A binder at this site has to cover a small hydrophobic patch on a helix while accommodating the charged side chains around it and the loops beside it. Leucine and valine offer surface to bury, but their lysine, arginine and aspartate neighbours need water or polar partners at their tips. The target is the putative HNH nuclease YajD from Bacillota, and the binder is a nanobody.

Target sequence: MLKKTCKCGTIISYEKQHCNKCLAEIEKKRKEHQKKYDQEIRYKRDKKYHVFYKSDEWKRVKTLALVRDKGLCQWCLKEGRVRSADVVHHIQEIKKMWEKRLSLDNLVSLCHECHNRHHNKR

Starting nanobody: EVQLVESGGGLVQPGGSLTLSCAASGFTFSTYIMAWYRQAPGKKRELVAGISDDGYPGYMDSVKGRFTISRDNAKNSVYLQMNSLRAEDTAVYYCAAIGVGPSGDFYWGQGTLVTVSS

Predicted complex (target, then binder):
Amino acid sequence: MLKKTCKCGTIISYEKQHCNKCLAEIEKKRKEHQKKYDQEIRYKRDKKYHVFYKSDEWKRVKTLALVRDKGLCQWCLKEGRVRSADVVHHIQEIKKMWEKRLSLDNLVSLCHECHNRHHNKR
Amino acid sequence: EVQLVESGGGLVQPGGSLTLSCAASGFTFSTYIMAWYRQAPGKKRELVAGISDDGYPGYMDSVKGRFTISRDNAKNSVYLQMNSLRAEDTAVYYCAAIGVGPSGDFYWGQGTLVTVSS
């Protein structure tokens, strides 16, 4: 039975390139590199949206939406409940409809519960 | 007791200017969003402008570029500078205070009349 030494010193069958420990390390490293690459691509794509939500123009239209909605969660109000808003939500997501990012009619004030419920149903 | 007291309304010619003031008491002014609404005869009360607790102003399209909202948290006051006034700006103007968060409340002032006429 022919044997050879893996790079780490473990004795293995001649037809193998790596021991099981080295194969696991190679696969771990490959998965880590792929994860980092995916995160970098997502960061570049999403940077525009992060910049927008920190902008003065967003803060100004958010103020106007909250005043229009009298500081109340509009979805709770529609169900006959009175609850303070925590966020201003884009009815059509800005990733799908960038041109409506500052349109007051595309904004609604929501509590965290209503906003999270909507987000989780997607 | 919460009070919002508007002042500065009056009669003005088209193209003229007015400054409205609203003095607030009975709540923590610096944590409230402040706003101006107006109601013309026979119409529903409509939003004009708002300003966040940290000073970000917003305007409805009908007044953008002509009106400026500002606040002075040290004086518990909000202001509306109205320039280039038009006949359609004729209305009773109302100050409003909007609390956000767990104990959010909404308060109206008594109103001040602005008449834009030749």

Every structure here, and every gain, loss or lack of change, is computed rather than measured. Numbering runs sequentially along each chain and follows no antibody scheme.

In the starting model, target Val67 is surrounded by binder Ala35, Tyr37, Leu47 and Ile98, with Tyr37 also hydrogen bonding to its backbone. Binder Ile33 in CDR1 rests on target Leu66, and Met60 in the framework covers target Leu64 and Leu104. CDR2 lies along the helix from target Asp56 to Thr63, while CDR3 reaches target Lys70 and Ser84. Each candidate is made from the best design so far, called the reference, and is compared with it.

The first candidate carries Pro57Thr, at a CDR2 proline that only grazes target Arg60. Predicted binding is essentially unchanged, and the starting design remains the reference. Threonine makes the same marginal contact, although binder Tyr56 loses its backbone hydrogen bond to target Thr63. The loop seems not to depend on the rigid proline ring.

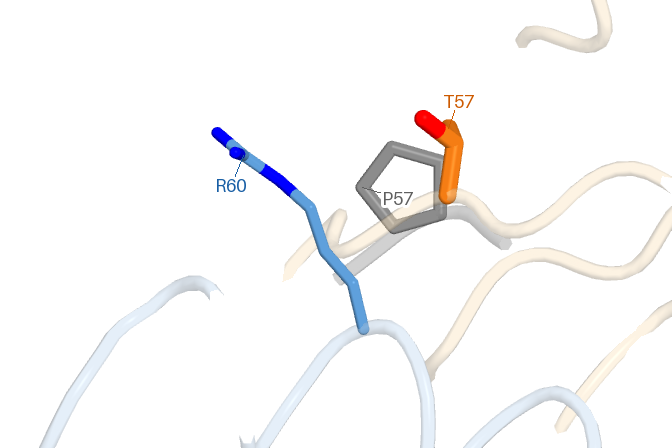
Pro57Thr is shown beside target Arg60, with the old side chain in gray, the new one in orange and the target residue in blue. Here and below, any dashes link polar atoms that lie close in one sampled model; a bond that most other predictions lack is treated as absent in the text.

Pro102Lys replaces a CDR3 proline in slight contact with target Ser84. This candidate ranks better and becomes the reference. Lys102 now hydrogen bonds to Ser84 through its backbone. Proline restricts the main chain and lacks an amide hydrogen, so the benefit may owe more to removing it than to adding a positive charge.

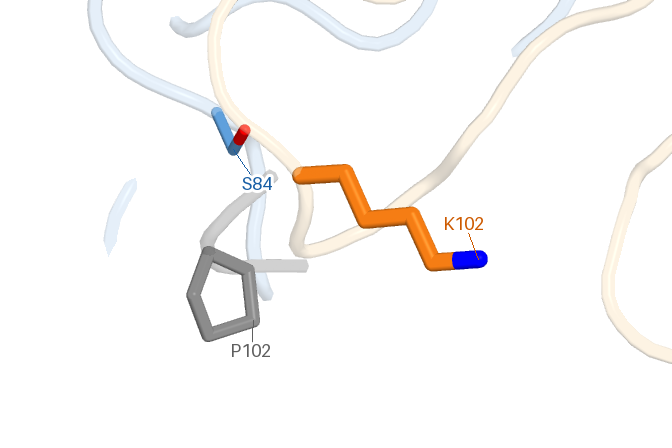
Pro102Lys is shown with target Ser84.

With Lys102 carried forward, Ile98Tyr alters a CDR3 residue that lies against target Val67 and Lys70. Predicted binding is far weaker, and isoleucine stays. The complex cannot be modelled reliably, so there are no new contacts to interpret. A plausible reading is that the long aromatic side chain does not fit where isoleucine meets the helix.

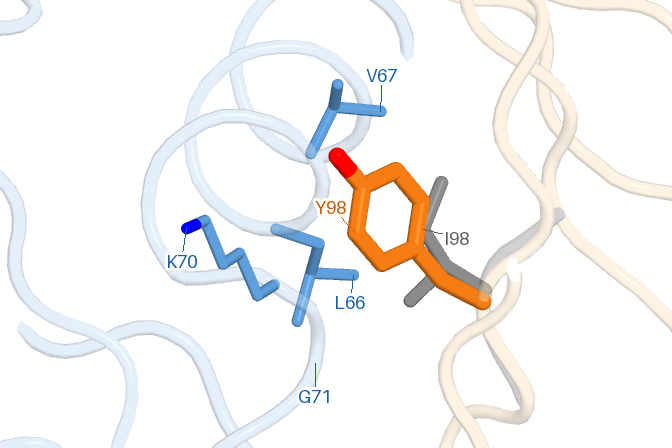
Ile98Tyr is shown with target Leu66, Val67, Lys70 and Gly71.

Gly50Ala adds a methyl group in CDR2, where glycine sits just within reach of target Thr63, Leu64 and Val67. The mutation is predicted to be severely damaging. Alanine does meet Val67, and binder Tyr56 gains contact with target Arg60, but the Tyr56 backbone bond to target Thr63 disappears. Binder Met60 also leaves target Leu64, and binder Ile98 leaves target Lys70. Such scattered losses suggest that the methyl acts as a wedge between closely fitted surfaces.

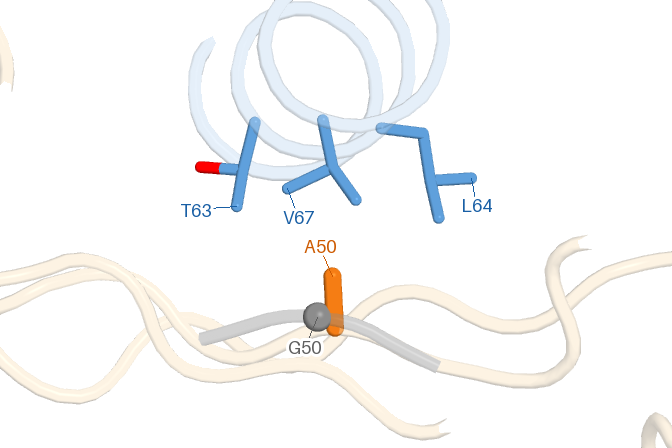
Gly50Ala is shown with target Thr63, Leu64 and Val67.

In the reference, binder Tyr56 lies against target Asp56 and Lys59, hydrogen bonds to that lysine, and uses its backbone to bond to target Thr63. The Tyr56Asp candidate ranks far worse. It keeps the backbone bond and the packing against Lys59, but places the new carboxylate close to the target's own Asp56. Repulsion probably compounds the loss of the ring, even though this stretch of helix is mostly basic.

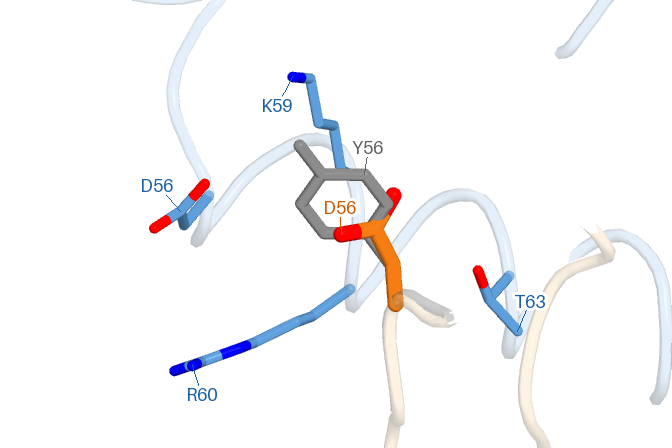
Binder Tyr56Asp is shown with target Asp56, Lys59, Arg60 and Thr63.

Tyr56Val exchanges the same ring, with its contacts to target Asp56 and Lys59, for a small branched hydrocarbon. Predicted binding is reduced. Valine rests against target Lys59 and Arg60 and preserves the backbone bond, while binder Ser52 loses its contact with target Thr63. It can presumably use the aliphatic stems of the basic residues, but it has neither tyrosine's reach nor its hydroxyl.

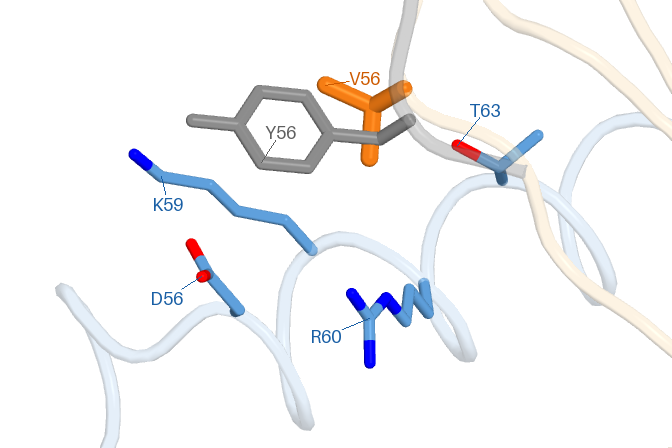
Tyr56Val is shown with target Asp56, Lys59, Arg60 and Thr63.

Gly50Thr puts a branched, polar side chain on the glycine that skims target Thr63, Leu64 and Val67. The predicted effect is strongly negative, and no dependable binding arrangement emerges. Taken with alanine, this suggests that position 50 has no room for a side chain.

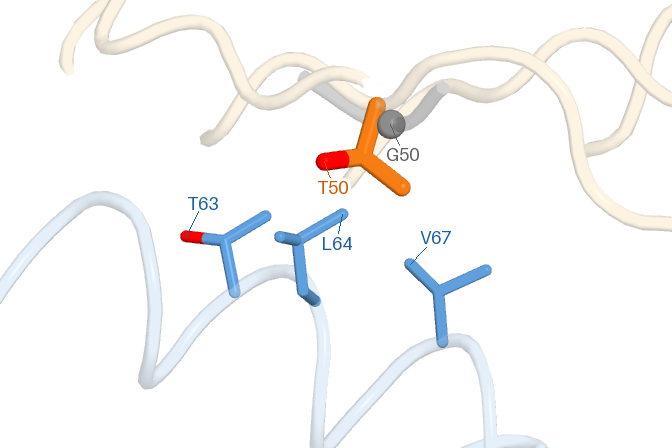
Gly50Thr is shown with target Thr63, Leu64 and Val67.

Gly58Tyr changes another CDR2 glycine, this one lightly touching target Arg60 and Leu64. Predicted binding is much weaker. The nanobody's placement becomes uncertain, so the cause can only be inferred: the ring may crowd the helix, or the chain may need glycine's conformational freedom.

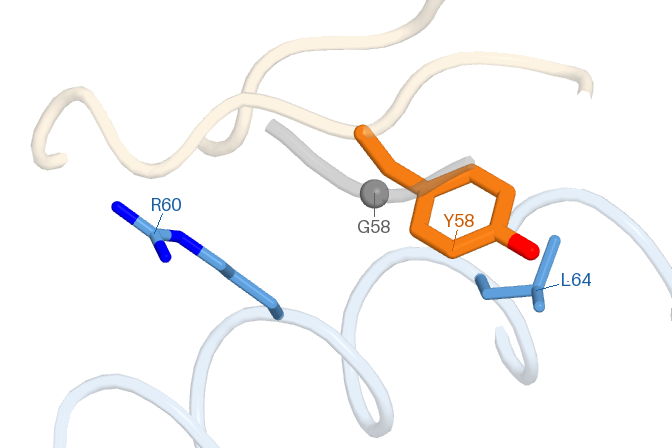
Gly58Tyr is shown with target Arg60 and Leu64.

In CDR1, Ile33Val removes one carbon from the side chain resting on target Leu66. The candidate ranks worse. Valine no longer reaches Leu66 and merely brushes target Thr63 and Val67, and the hydrogen bond from binder Tyr56 to target Lys59 is also lost. Hydrophobic character alone seems insufficient here without the length to cross the gap.

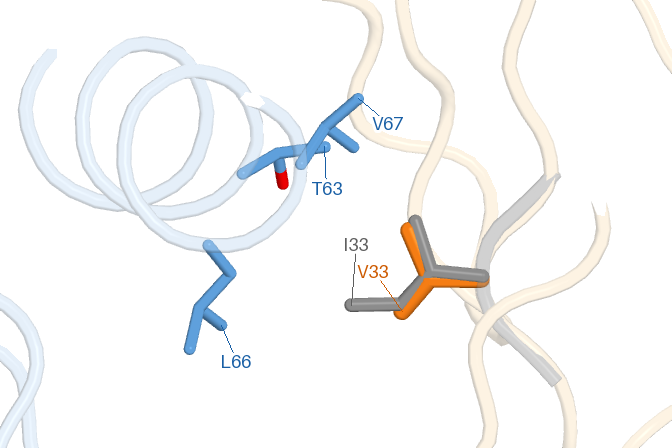
Ile33Val is shown with target Thr63, Leu66 and Val67.

Tyr56Ala leaves a methyl group in place of the side chain that covers target Asp56 and Lys59. This is predicted to be highly damaging, and the model gives no trustworthy pose. Since alanine introduces no charge, the result suggests that the tyrosine side chain matters in its own right.

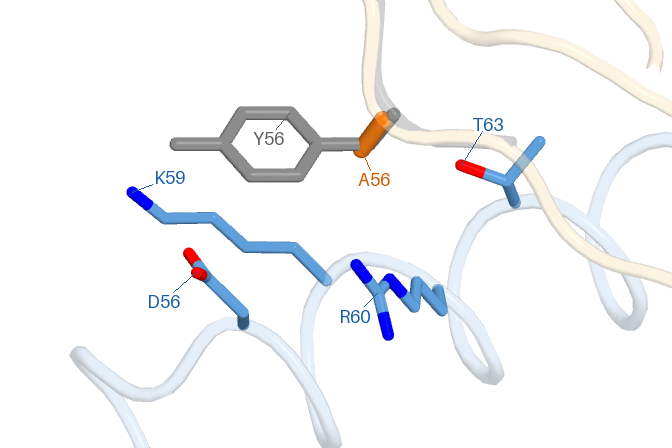
Tyr56Ala is shown with target Asp56, Lys59, Arg60 and Thr63.

Tyr56Ile offers a larger aliphatic group where tyrosine contacts target Asp56, Lys59 and Thr63. The predicted effect is negative. Like valine, isoleucine settles against target Lys59 and Arg60, and binder Ser52 comes away from target Thr63. This time the backbone bond to Thr63 goes too. Aliphatic bulk appears to replace only part of what the ring provides.

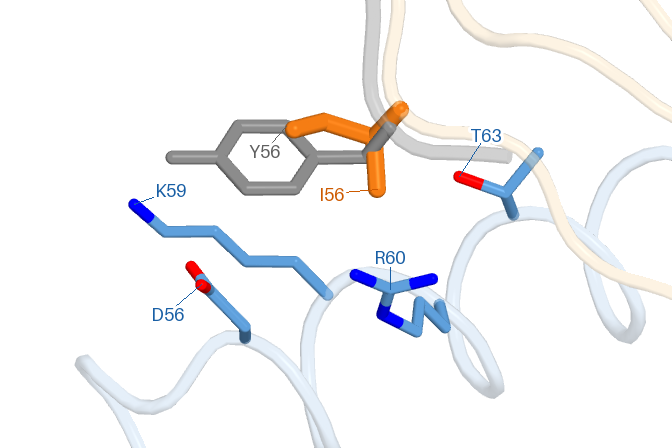
Tyr56Ile is shown with target Asp56, Lys59, Arg60 and Thr63.

Tyr56Gln substitutes a flexible, neutral amide for the tyrosine that both packs against and hydrogen bonds to target Lys59. Predicted binding is greatly reduced. Glutamine still touches Lys59 and finds a hydrogen bond to target Arg60, but the backbone bond to target Thr63 is gone. Binder Met60 and Ile98 also lose their respective contacts with target Leu64 and Lys70. A new polar bond apparently cannot pay for the missing ring and looser packing, and Tyr56 stays.

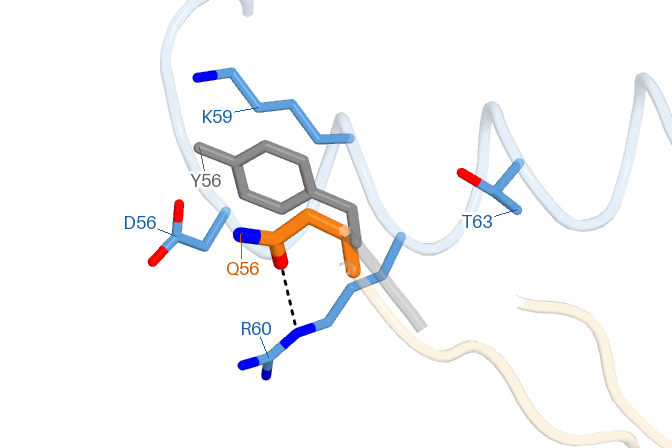
Tyr56Gln is shown with target Asp56, Lys59, Arg60 and Thr63.

Ala35Trp places an indole where a small CDR1 residue sits directly against target Val67. The candidate ranks far worse. Tryptophan contacts target Leu66, Val67 and Gly71, but with the nanobody in a different pose. The ring probably cannot fit into the original interface, so its own contacts come at the expense of the overall fit.

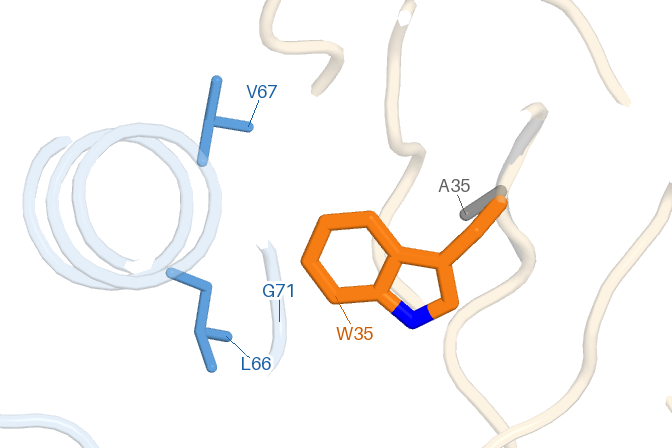
Ala35Trp is shown with target Leu66, Val67 and Gly71, with the old binder laid onto the new pose.

Tyr59Arg introduces a positive charge at a CDR2 position in faint contact with target Leu64. Predicted binding is weaker. Arginine touches Leu64 just as faintly, and the contacts do not explain the difference.

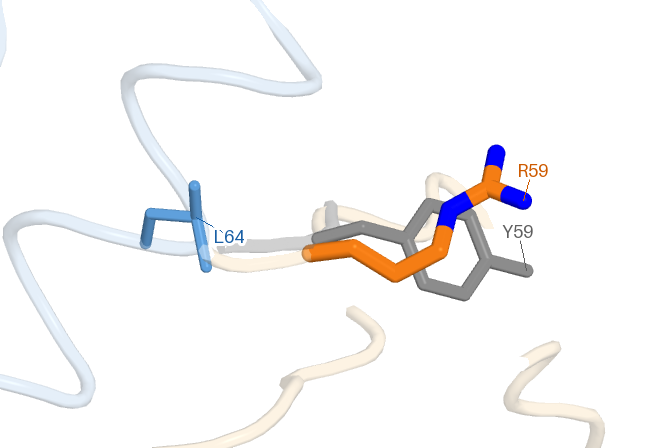
Tyr59Arg is shown with target Leu64.

Tyr59Trp enlarges that same aromatic residue at the edge of target Leu64. The mutation is predicted to be damaging, although tryptophan now packs against target Arg60. Again the contacts offer no clear cause. Tyrosine may support the nanobody's local structure in a way that neither replacement does.

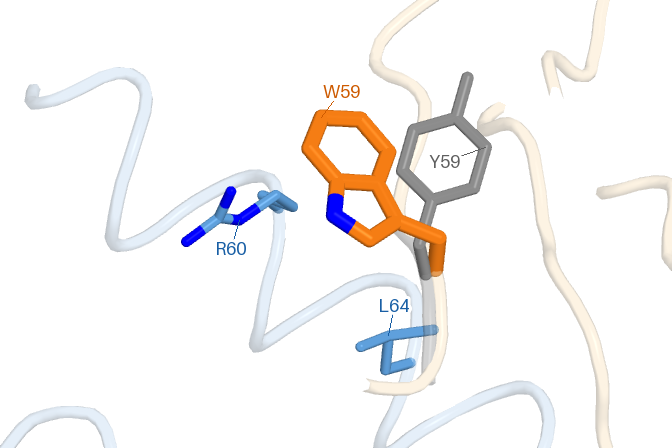
Tyr59Trp is shown with target Arg60 and Leu64.

Gly58Ala makes the smallest possible addition to the glycine near target Arg60 and Leu64. It ranks worse than the reference. The methyl packs against both residues, but binder Tyr56 loses its backbone bond to target Thr63. That loss is unlikely to be the whole explanation, since Pro57Thr tolerates it. Both substitutions at position 58 fit the idea that glycine lets CDR2 lie close to the helix.

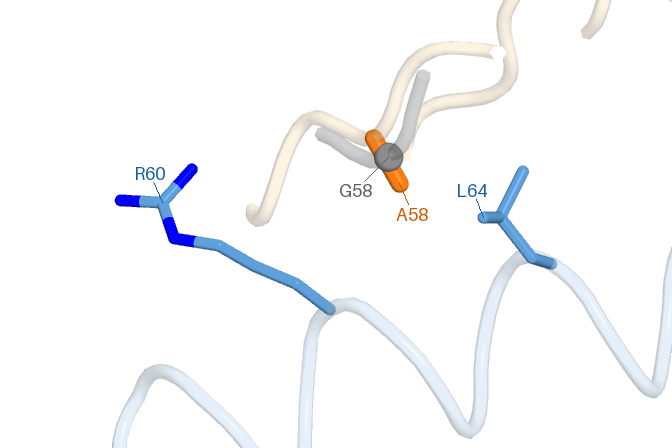
Gly58Ala is shown with target Arg60 and Leu64.

Ile33Leu keeps the size of the side chain on target Leu66 but moves its branch point outward. Predicted binding is improved, and Leu33 joins Lys102 in the reference. Leucine retains the Leu66 contact and also packs against target Val67. Set beside the valine result, this suggests that the position benefits from hydrophobic bulk farther from the backbone.

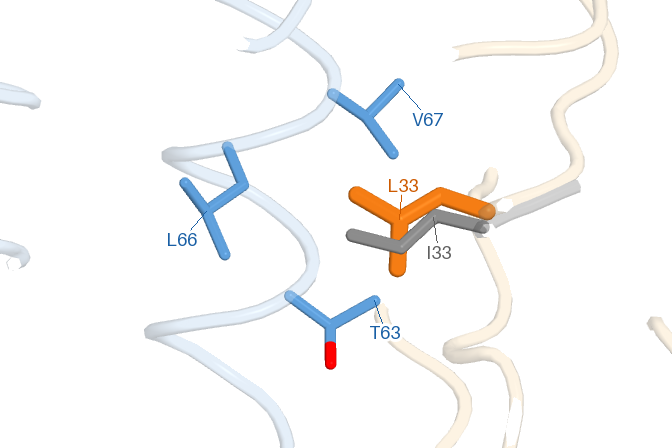
Ile33Leu is shown with target Thr63, Leu66 and Val67.

Gly104Thr adds a side chain to a CDR3 glycine that grazes target Leu72 and Ser84. The mutation is predicted to be advantageous and is carried into the reference. Threonine packs against target Leu72, Val82, Arg83 and Ser84. Unlike the CDR2 glycines, this one seems to border unfilled space, where a compact side chain can engage the target's loops without displacing other contacts.

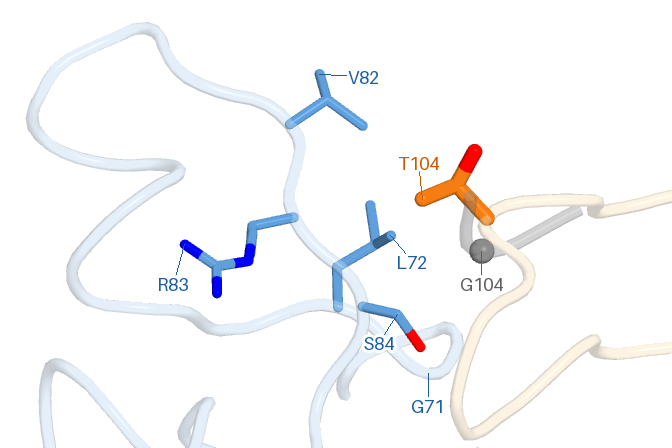
Gly104Thr is shown with target Gly71, Leu72, Val82, Arg83 and Ser84.

Pro57Thr returns on this updated reference, where the proline still makes only glancing contact with target Arg60. It is predicted to be tolerated, with no clear gain, so proline is retained. Threonine remains peripheral, while binder Tyr56 loses its backbone bond to target Thr63 and gains a hydrogen bond to target Asp56. As before, the loop seems able to absorb the change.

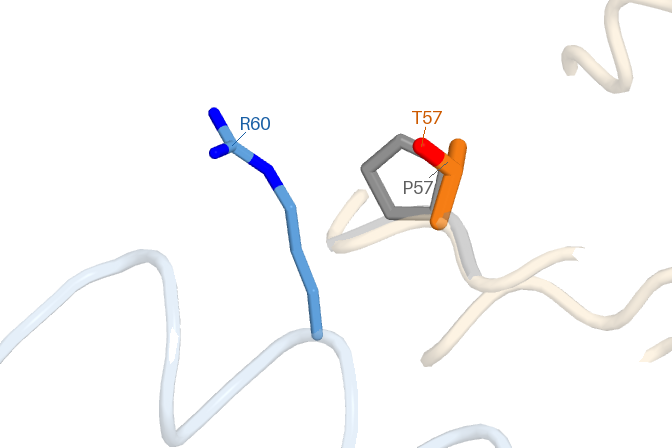
Pro57Thr is shown on the updated reference with target Arg60.

The best design overall combines Ile33Leu, Pro102Lys and Gly104Thr. It ranks far better than the starting nanobody, and its interface is modelled with confidence.

Final nanobody: EVQLVESGGGLVQPGGSLTLSCAASGFTFSTYLMAWYRQAPGKKRELVAGISDDGYPGYMDSVKGRFTISRDNAKNSVYLQMNSLRAEDTAVYYCAAIGVGKSTDFYWGQGTLVTVSS

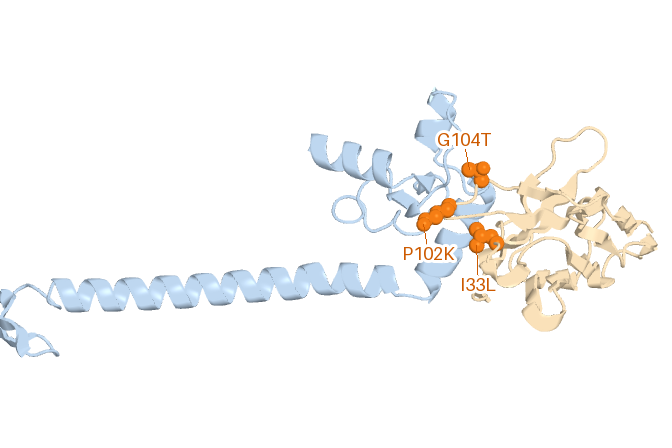
The whole final complex is shown with the target in pale blue, the binder in pale orange and the side chains that differ from the start as orange spheres.

The predictions favor a binder that closely encloses target Val67 and the neighbouring leucines. On the nanobody, that means leucine at 33, a small residue at 35 and isoleucine at 98, supported by Tyr37, Leu47 and Met60, which are not varied here. Shortening residue 33 weakens predicted binding, and tryptophan at 35 or tyrosine at 98 weakens it greatly.

Along the helix, the predictions favor glycine at binder positions 50 and 58 and tyrosine at 56 and 59, while 57 accepts proline or threonine. Tyr56 appears to suit its charged surroundings by combining a broad ring with a polar tip. Aliphatic, amide and acidic replacements all rank worse, and even a methyl on either glycine is best avoided.

In CDR3, the predictions favor lysine over proline at 102 and threonine over glycine at 104. In the final model, the backbone bonds to target Ser84 come from binder Gly101 and Ser103, which suggests that Lys102 helps mainly through loop shape. The preferred binder thus offers main-chain hydrogen bonds and a compact side chain to the target's loops, and avoids extra bulk where it already lies close to the helix.